# Fitting a minibinder to an ANTAR domain-containing protein

A lone tryptophan stands out among the leucines, valines and alanines of this largely helical binding site. It belongs to our target, a bacterial ANTAR domain-containing protein, which is paired here with a 94-residue minibinder.

Target sequence: MGRPVGAAAWAHALGVHENDVPGVLFGLVRALRGIDEQVIKVRSLVHSGPDPDLDTALLVMERATHEATAQVEDAHREVVRHA

Starting binder: MSRLERIERKVEEIEENAEDARDFVIRLLDLMAGEFFMSPEGRKEIKALLKLNPEAKPHLFAILDTMFDVLIELDPENAEEYRRLKRRVRREYR

In silico complex, binder last:
């Protein structure tokens, strides 16, 4: 069960004050969404190019960043809901 | 086993073994940075991409920078190591 659930647990894990946790988590969501957007742009440049293995690797990264984003979004929602 | 299949299996292992959302994201980004930017295969692919499509460079650097910045935020105990790695990887692809 070692997951951070509330603002206090997240504050401890992140090394920030409880009042900062919602903003930090929201900022992380935006950062991860930004990675996803940039991966899509790189894929558009690689797509139909000479290296289909790179396009496939970028697809894996896109799916992984999407899943990471969902996890942090859920954490942010939980912290805000129980604040 | 193909490179894609190996990476997908490592993602599955992280999904099964991660303790919480923070641990999951740390492990996942560490895997992606390692496999994509730091492995021998990833370095070959990125350098070939940049030679043929130099316009990808700012997007790749945005991905790289953001991955390490998120790792620093989520895992501040190891922040100096992440900063060092980020500088090294950026230098290789400059």
């Amino acid at each position: 069960m070692g997951r951070p659930v509330g603002a206090a647990a997240w504050a401890h894990a992140l090394g920030v004050h409880e009042n900062d946790v919602p903003g930090v988590l929201f900022g992380l969501v935006r950062a991860l969404r930004g990675i996803d957007e940039q991966v899509i742009k790189v894929r558009s440049l690689v797509h139909s190019g000479p290296d289909p293995d790179l396009d496939t690797a970028l697809l894996v990264m896109e799916r992984a960043t999407h899943e990471a984003t969902a996890q942090v979004e859920d954490a942010h929602r939980e912290v805000v809901r129980h604040a | 086993m193909s490179r894609l299949e190996r990476i997908e299996r490592k993602v599955e292992e992280i999904e099964e073994n991660a303790e919480d959302a923070r641990d999951f994201v740390i492990r996942l980004l560490d895997l992606m940075a390692g496999e994509f930017f730091m492995s021998p295969e990833g370095r070959k692919e990125i350098k070939a991409l940049l030679k043929l499509n130099p316009e990808a460079k700012p997007h790749l650097f945005a991905i790289l920078d953001t991955m390490f910045d998120v790792l620093i935020e989520l895992d501040p105990e190891n922040a100096e190591e992440y900063r060092r790695l980020k500088r090294r990887v950026r230098r290789e692809y400059r």

All structures and binding effects described here are computed rather than measured. Each variant is compared with the working design, the best so far, which is initially the starting binder.

## E19D

Problem: Binder E19, in a loop, only grazes target R3. What does a shorter acid do?

Solution: Predicted affinity is essentially unchanged, and E19 stays. D19 brushes target G2 instead, so neither acid seems to contribute much.

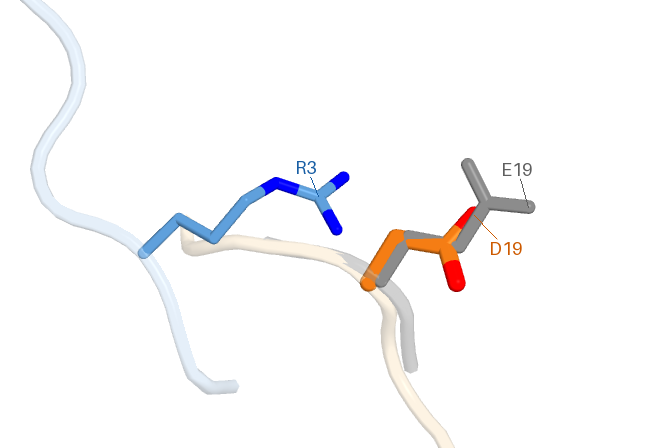
E19D near target R3, with the old side chain gray, the new one orange and target residues blue. The close-ups each come from a single predicted structure, whose polar contacts are dashed; a bond that most other predictions lack is treated as absent in the text.

## L28F/E55R/P76A

Problem: Binder L28 (helix 2), E55 (helix 4) and P76 (loop) rest against target A64, L45 and L14, respectively. What follows from a ring, a reversed charge and an alanine?

Solution: The variant scores far below the working design. No reliable binding geometry emerges, and the blame cannot be divided among the substitutions.

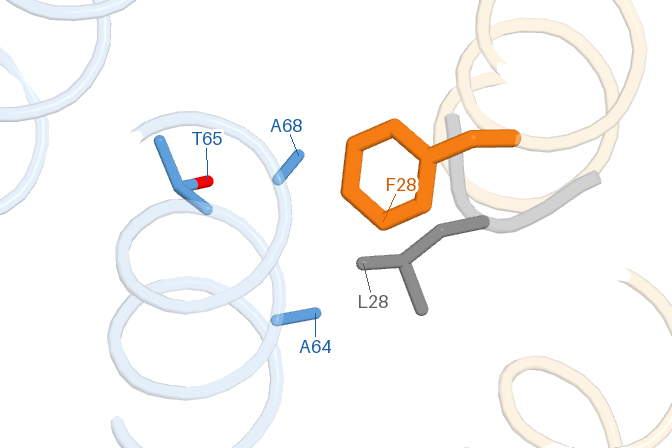
L28F beside target A64, T65 and A68.

## E15R/E19D/L28W

Problem: Binder E15, on helix 1, lies near the like-charged target E67, while E19 skims target R3 and L28 meets target A64. How do arginine, aspartate and tryptophan fare?

Solution: Predicted affinity decreases sharply. The binder cannot be placed with confidence. Arginine should suit an acidic neighbour, so tryptophan's bulk is a plausible, unproven culprit.

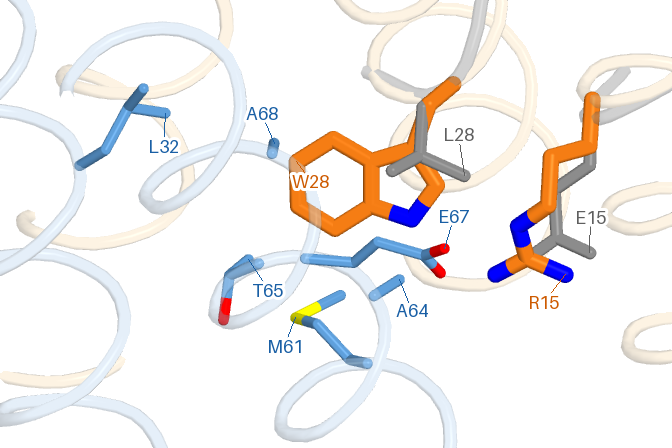
L28W and E15R overlaid on the earlier design's pose, near target M61, A64, E67 and A68.

## F24L/E45H/A56V

Problem: Binder F24 (helix 2) covers target E67, A68 and Q71; E45 (helix 3) neighbours the acidic target D51; A56 (helix 4) grazes target V42 and L45. What do leucine, histidine and valine change?

Solution: The variant scores about level and is set aside. L24 retains only target Q71, H45 hydrogen-bonds to target D51, and V56 presses against target L45. Gains and losses may cancel.

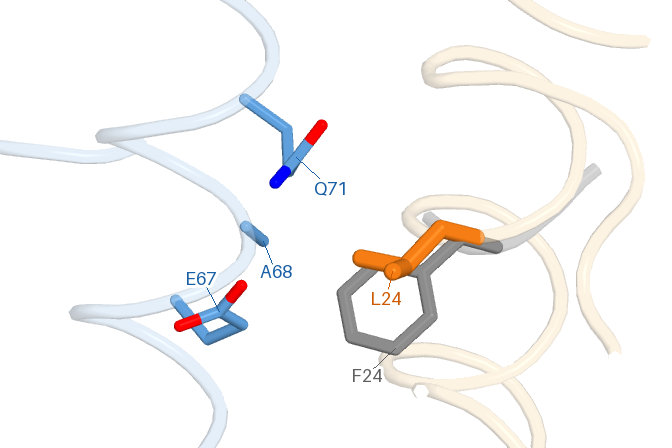
F24L with target E67, A68 and Q71.

## M32F

Problem: Binder M32, on helix 2, lies against target M61 and A64. What if a rigid ring replaces its flexible chain?

Solution: The variant underperforms in silico. Without a dependable model of the complex, contacts cannot tell us why.

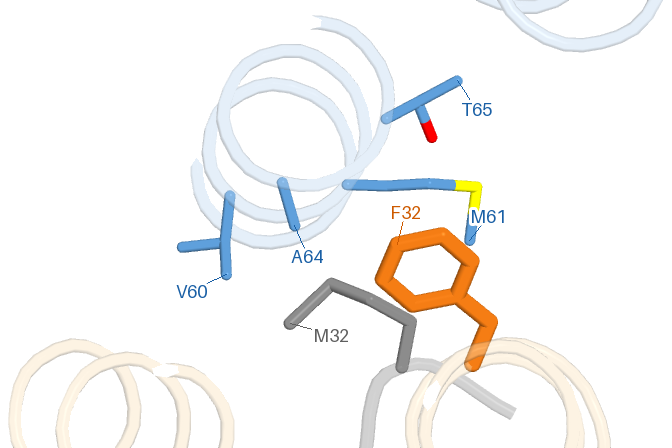
M32F among target V60, M61, A64 and T65.

## M32L/E45R/I63S

Problem: Binder M32 touches target M61 and A64, E45 sits near target D51, and I63 (helix 4) meets target Q38 and V39. How do leucine, arginine and serine compare?

Solution: The modelled interface deteriorates. L32 keeps methionine's partners and R45 reaches target L54, but S63 hardly touches target I35, Q38 and V39. Lost nonpolar packing there is a likely cause, though it is not isolated.

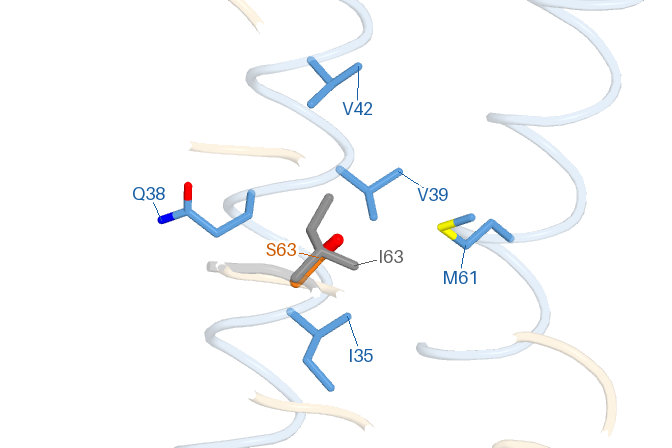
I63S facing target I35, Q38 and V39.

## L29K/L60E/T66E

Problem: Binder L29 (helix 2) contacts target L32; on helix 4, L60 meets target V42, and T66 meets target A31 and I35. What happens when all three become charged?

Solution: The result is a large decrease in predicted affinity. No trustworthy complex is found, probably because these nonpolar partners cannot repay the cost of stripping water from a charge.

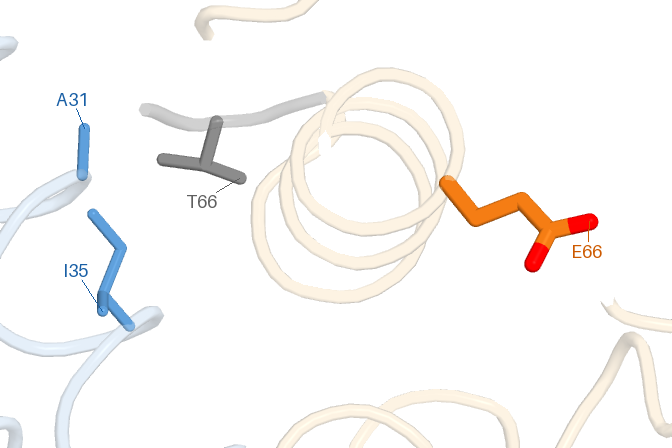
T66E superimposed on the earlier design's pose, beside target A31 and I35.

## L52F

Problem: Binder L52, on helix 3, leans on target P50 in a loop. How does phenylalanine suit this spot?

Solution: It scores below the working design. Aromatic rings often stack well on proline, but the binder's placement is now uncertain, leaving the cause unclear.

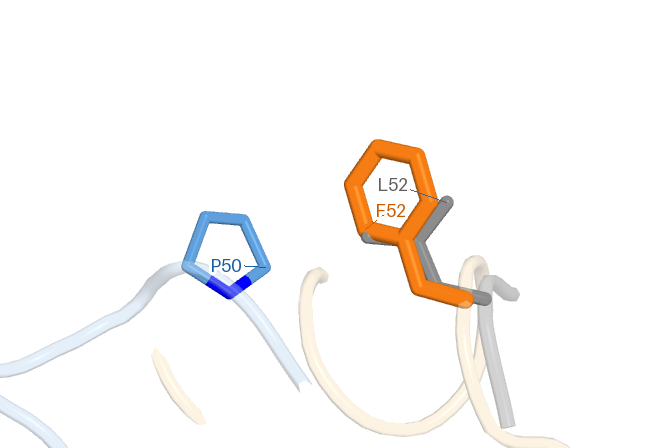
L52F next to target P50.

## H59E

Problem: Binder H59, on helix 4, hydrogen-bonds to target Q38 and lies along target K41. What does an acid do beside that lysine?

Solution: Predicted affinity decreases. No convincing arrangement results; perhaps histidine's hydrogen bond and packing are worth more than a possible salt bridge.

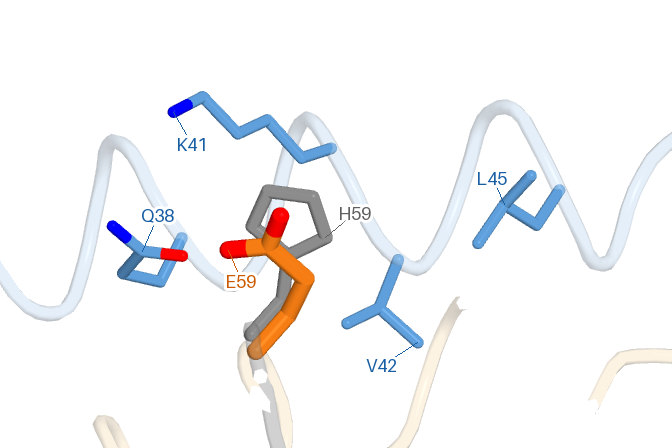
H59E near target Q38 and K41.

## L4V

Problem: Binder L4, on helix 1, touches target T56 and V60. What comes of trimming it to valine?

Solution: The modelled interface improves, and this variant becomes the working design. V4 keeps target T56 but gives up V60. The contacts do not explain the gain, although a smaller side chain might let the helix settle better.

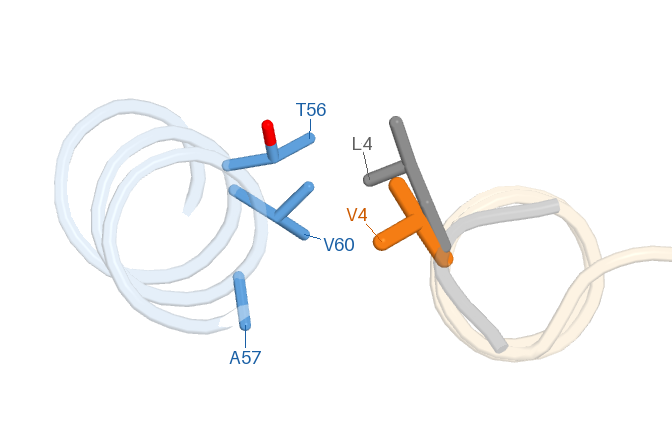
L4V against target T56, A57 and V60.

## R22N

Problem: Binder R22, on helix 2, lies against the target's tryptophan, W10, and its A13. How does asparagine serve?

Solution: The variant underperforms badly in silico. Its binding geometry is unresolved. Asparagine probably lacks the reach to cover the ring, and it has no positive charge to attract an aromatic face.

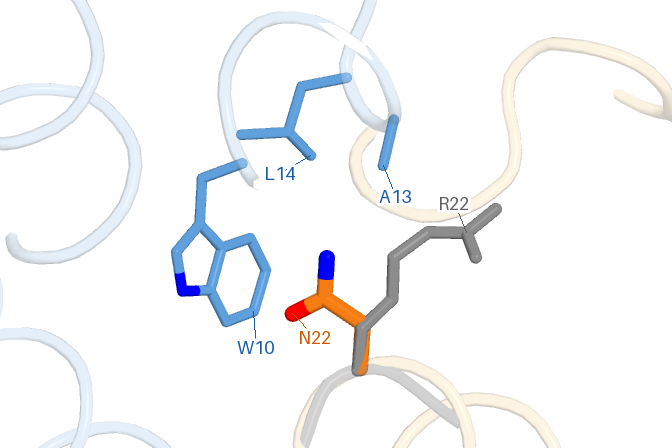
R22N placed on the earlier design's pose, by target W10, A13 and L14.

## L28F

Problem: Binder L28 sits against target A64. What does phenylalanine do as a single substitution?

Solution: Predicted affinity decreases steeply. The complex cannot be modelled reliably, as with both earlier variants carrying a ring here, which suggests too little room for an aromatic side chain.

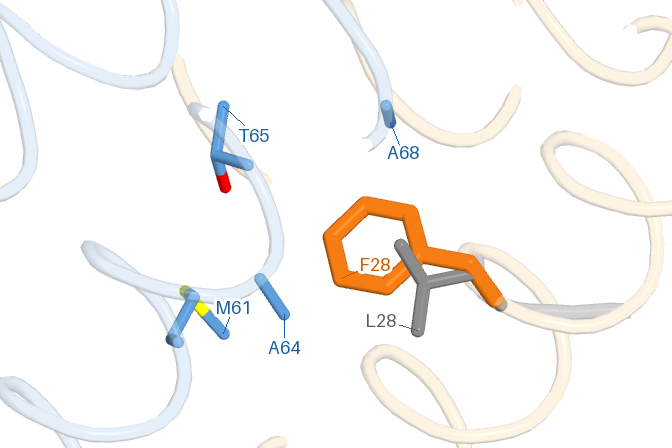
L28F opposite target M61, A64, T65 and A68.

## M32F

Problem: With V4 in place, binder M32 packs only against target M61. How does phenylalanine fare in this setting?

Solution: It outperforms the working design in silico and is carried forward. F32 spans target M61 and A64, while binder V25 shifts from target A68 to L32. The same substitution lost before L4V, so that change may alter the fit enough to admit the ring.

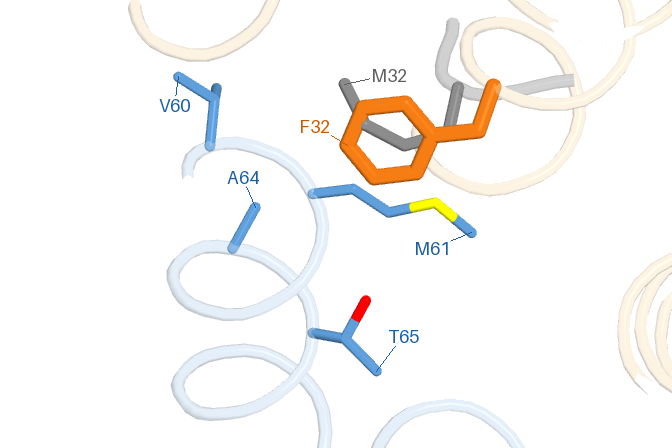
M32F alongside target V60, M61, A64 and T65.

## I7L/L52R/N53K

Problem: Binder I7 (helix 1) just brushes target A57 and V60, L52 touches target P50, and N53 (loop) hydrogen-bonds to the backbone of target L45. What do leucine, arginine and lysine bring?

Solution: Predicted affinity increases, and all three join the working design. L7 now packs against target A57 and V60, R52 keeps target P50, and K53 loses the hydrogen bond, skimming target L45 and S48. Leucine's closer fit may help, but no substitution can be credited alone.

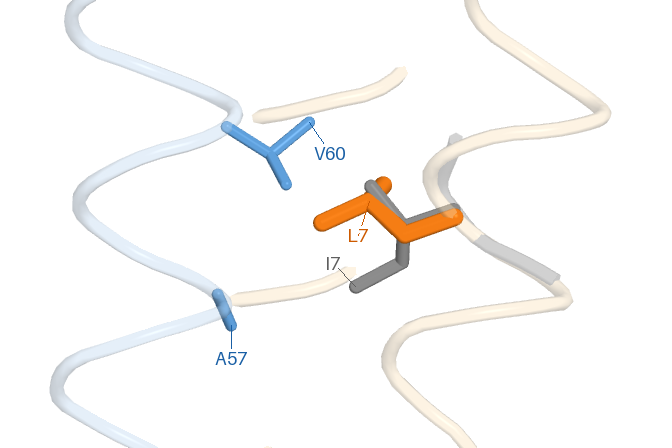
I7L beside target A57 and V60.

## F36I

Problem: Binder F36, on helix 2, spreads over target L54, A57, L58 and M61. What happens with the smaller isoleucine?

Solution: Predicted affinity holds roughly steady, and F36 remains. I36 keeps target A57 and M61, while binder F32 gains target V60 and binder F37 gains target M61. These neighbours seem to compensate.

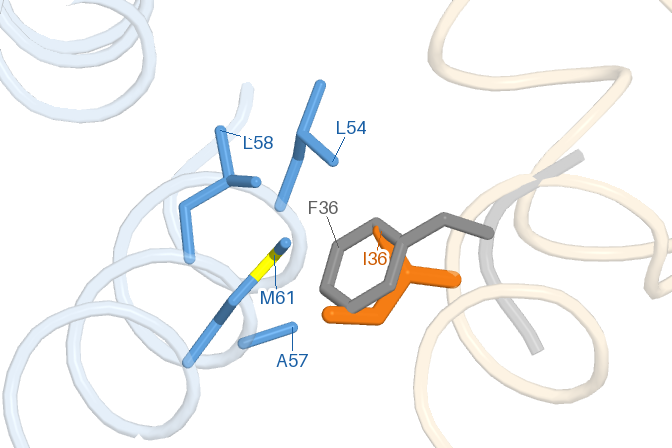
F36I over target L54, A57, L58 and M61.

## K53Y/A56R/A62G

Problem: Binder K53 grazes target L45 and S48; on helix 4, A56 brushes target L45 and A62 meets target Q38. What follows from tyrosine, arginine and glycine?

Solution: The modelled interface deteriorates. Y53 and R56 both pack against target L45 and add hydrogen bonds, Y53 to the target's L45 backbone and R56 to its K41 backbone and S44. G62, however, loses target Q38, and binder F36 and E45 lose target L54. Those losses, or glycine's tendency to loosen helices, may outweigh the gains.

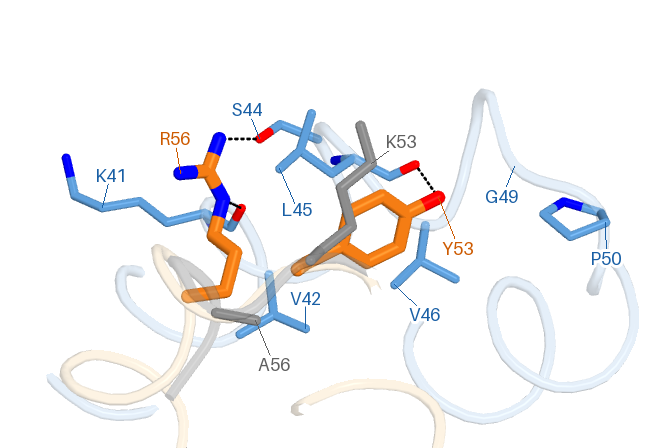
K53Y and A56R around target K41, S44, L45 and V46.

## E55Q

Problem: Binder E55 rests on target L45. What does removing its charge do?

Solution: The two designs score about alike, so E55 stays. Q55 makes the same contact, suggesting that the packing does not need a negative charge.

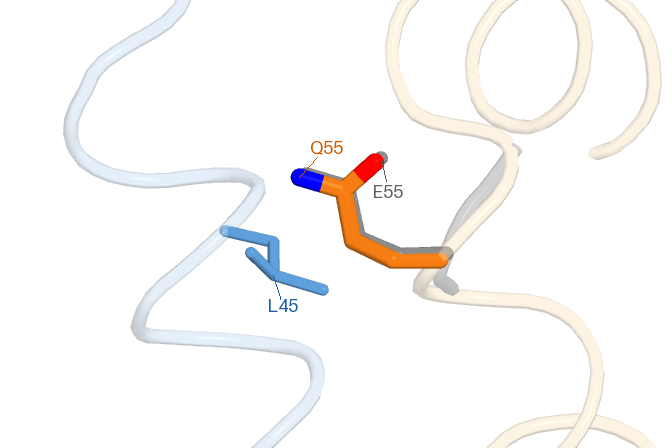
E55Q next to target L45.

## What this target wants from a binder

The best design overall carries L4V/I7L/M32F/L52R/N53K and scores far above the start, with a confidently predicted interface.

Final binder: MSRVERLERKVEEIEENAEDARDFVIRLLDLFAGEFFMSPEGRKEIKALLKRKPEAKPHLFAILDTMFDVLIELDPENAEEYRRLKRRVRREYR

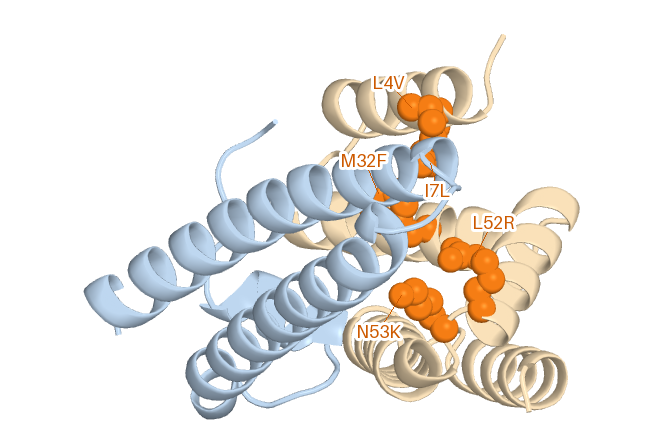
The final complex, with the target pale blue, the binder pale orange and side chains that differ from the start as orange spheres.

The predictions favor carefully sized nonpolar side chains along the target helix bearing A57, V60, M61 and A64. On the binder, that means valine at 4, leucine at 28, probably leucine at 7, and phenylalanine at 32 once V4 is present. Position 36 accepts phenylalanine or isoleucine.

They also favor keeping binder R22 against target W10, and binder H59 bonded to target Q38. Evidence from combined substitutions supports uncharged packing residues at binder positions 29, 60 and 66, isoleucine at 63, and arginine as an option at 52.

The models discourage aromatic rings at binder position 28, phenylalanine at 52, and charges facing the target's nonpolar stretch from A31 to V42. Added contacts alone do not ensure higher predicted affinity, and a substitution's effect can reverse when another part of the binder changes.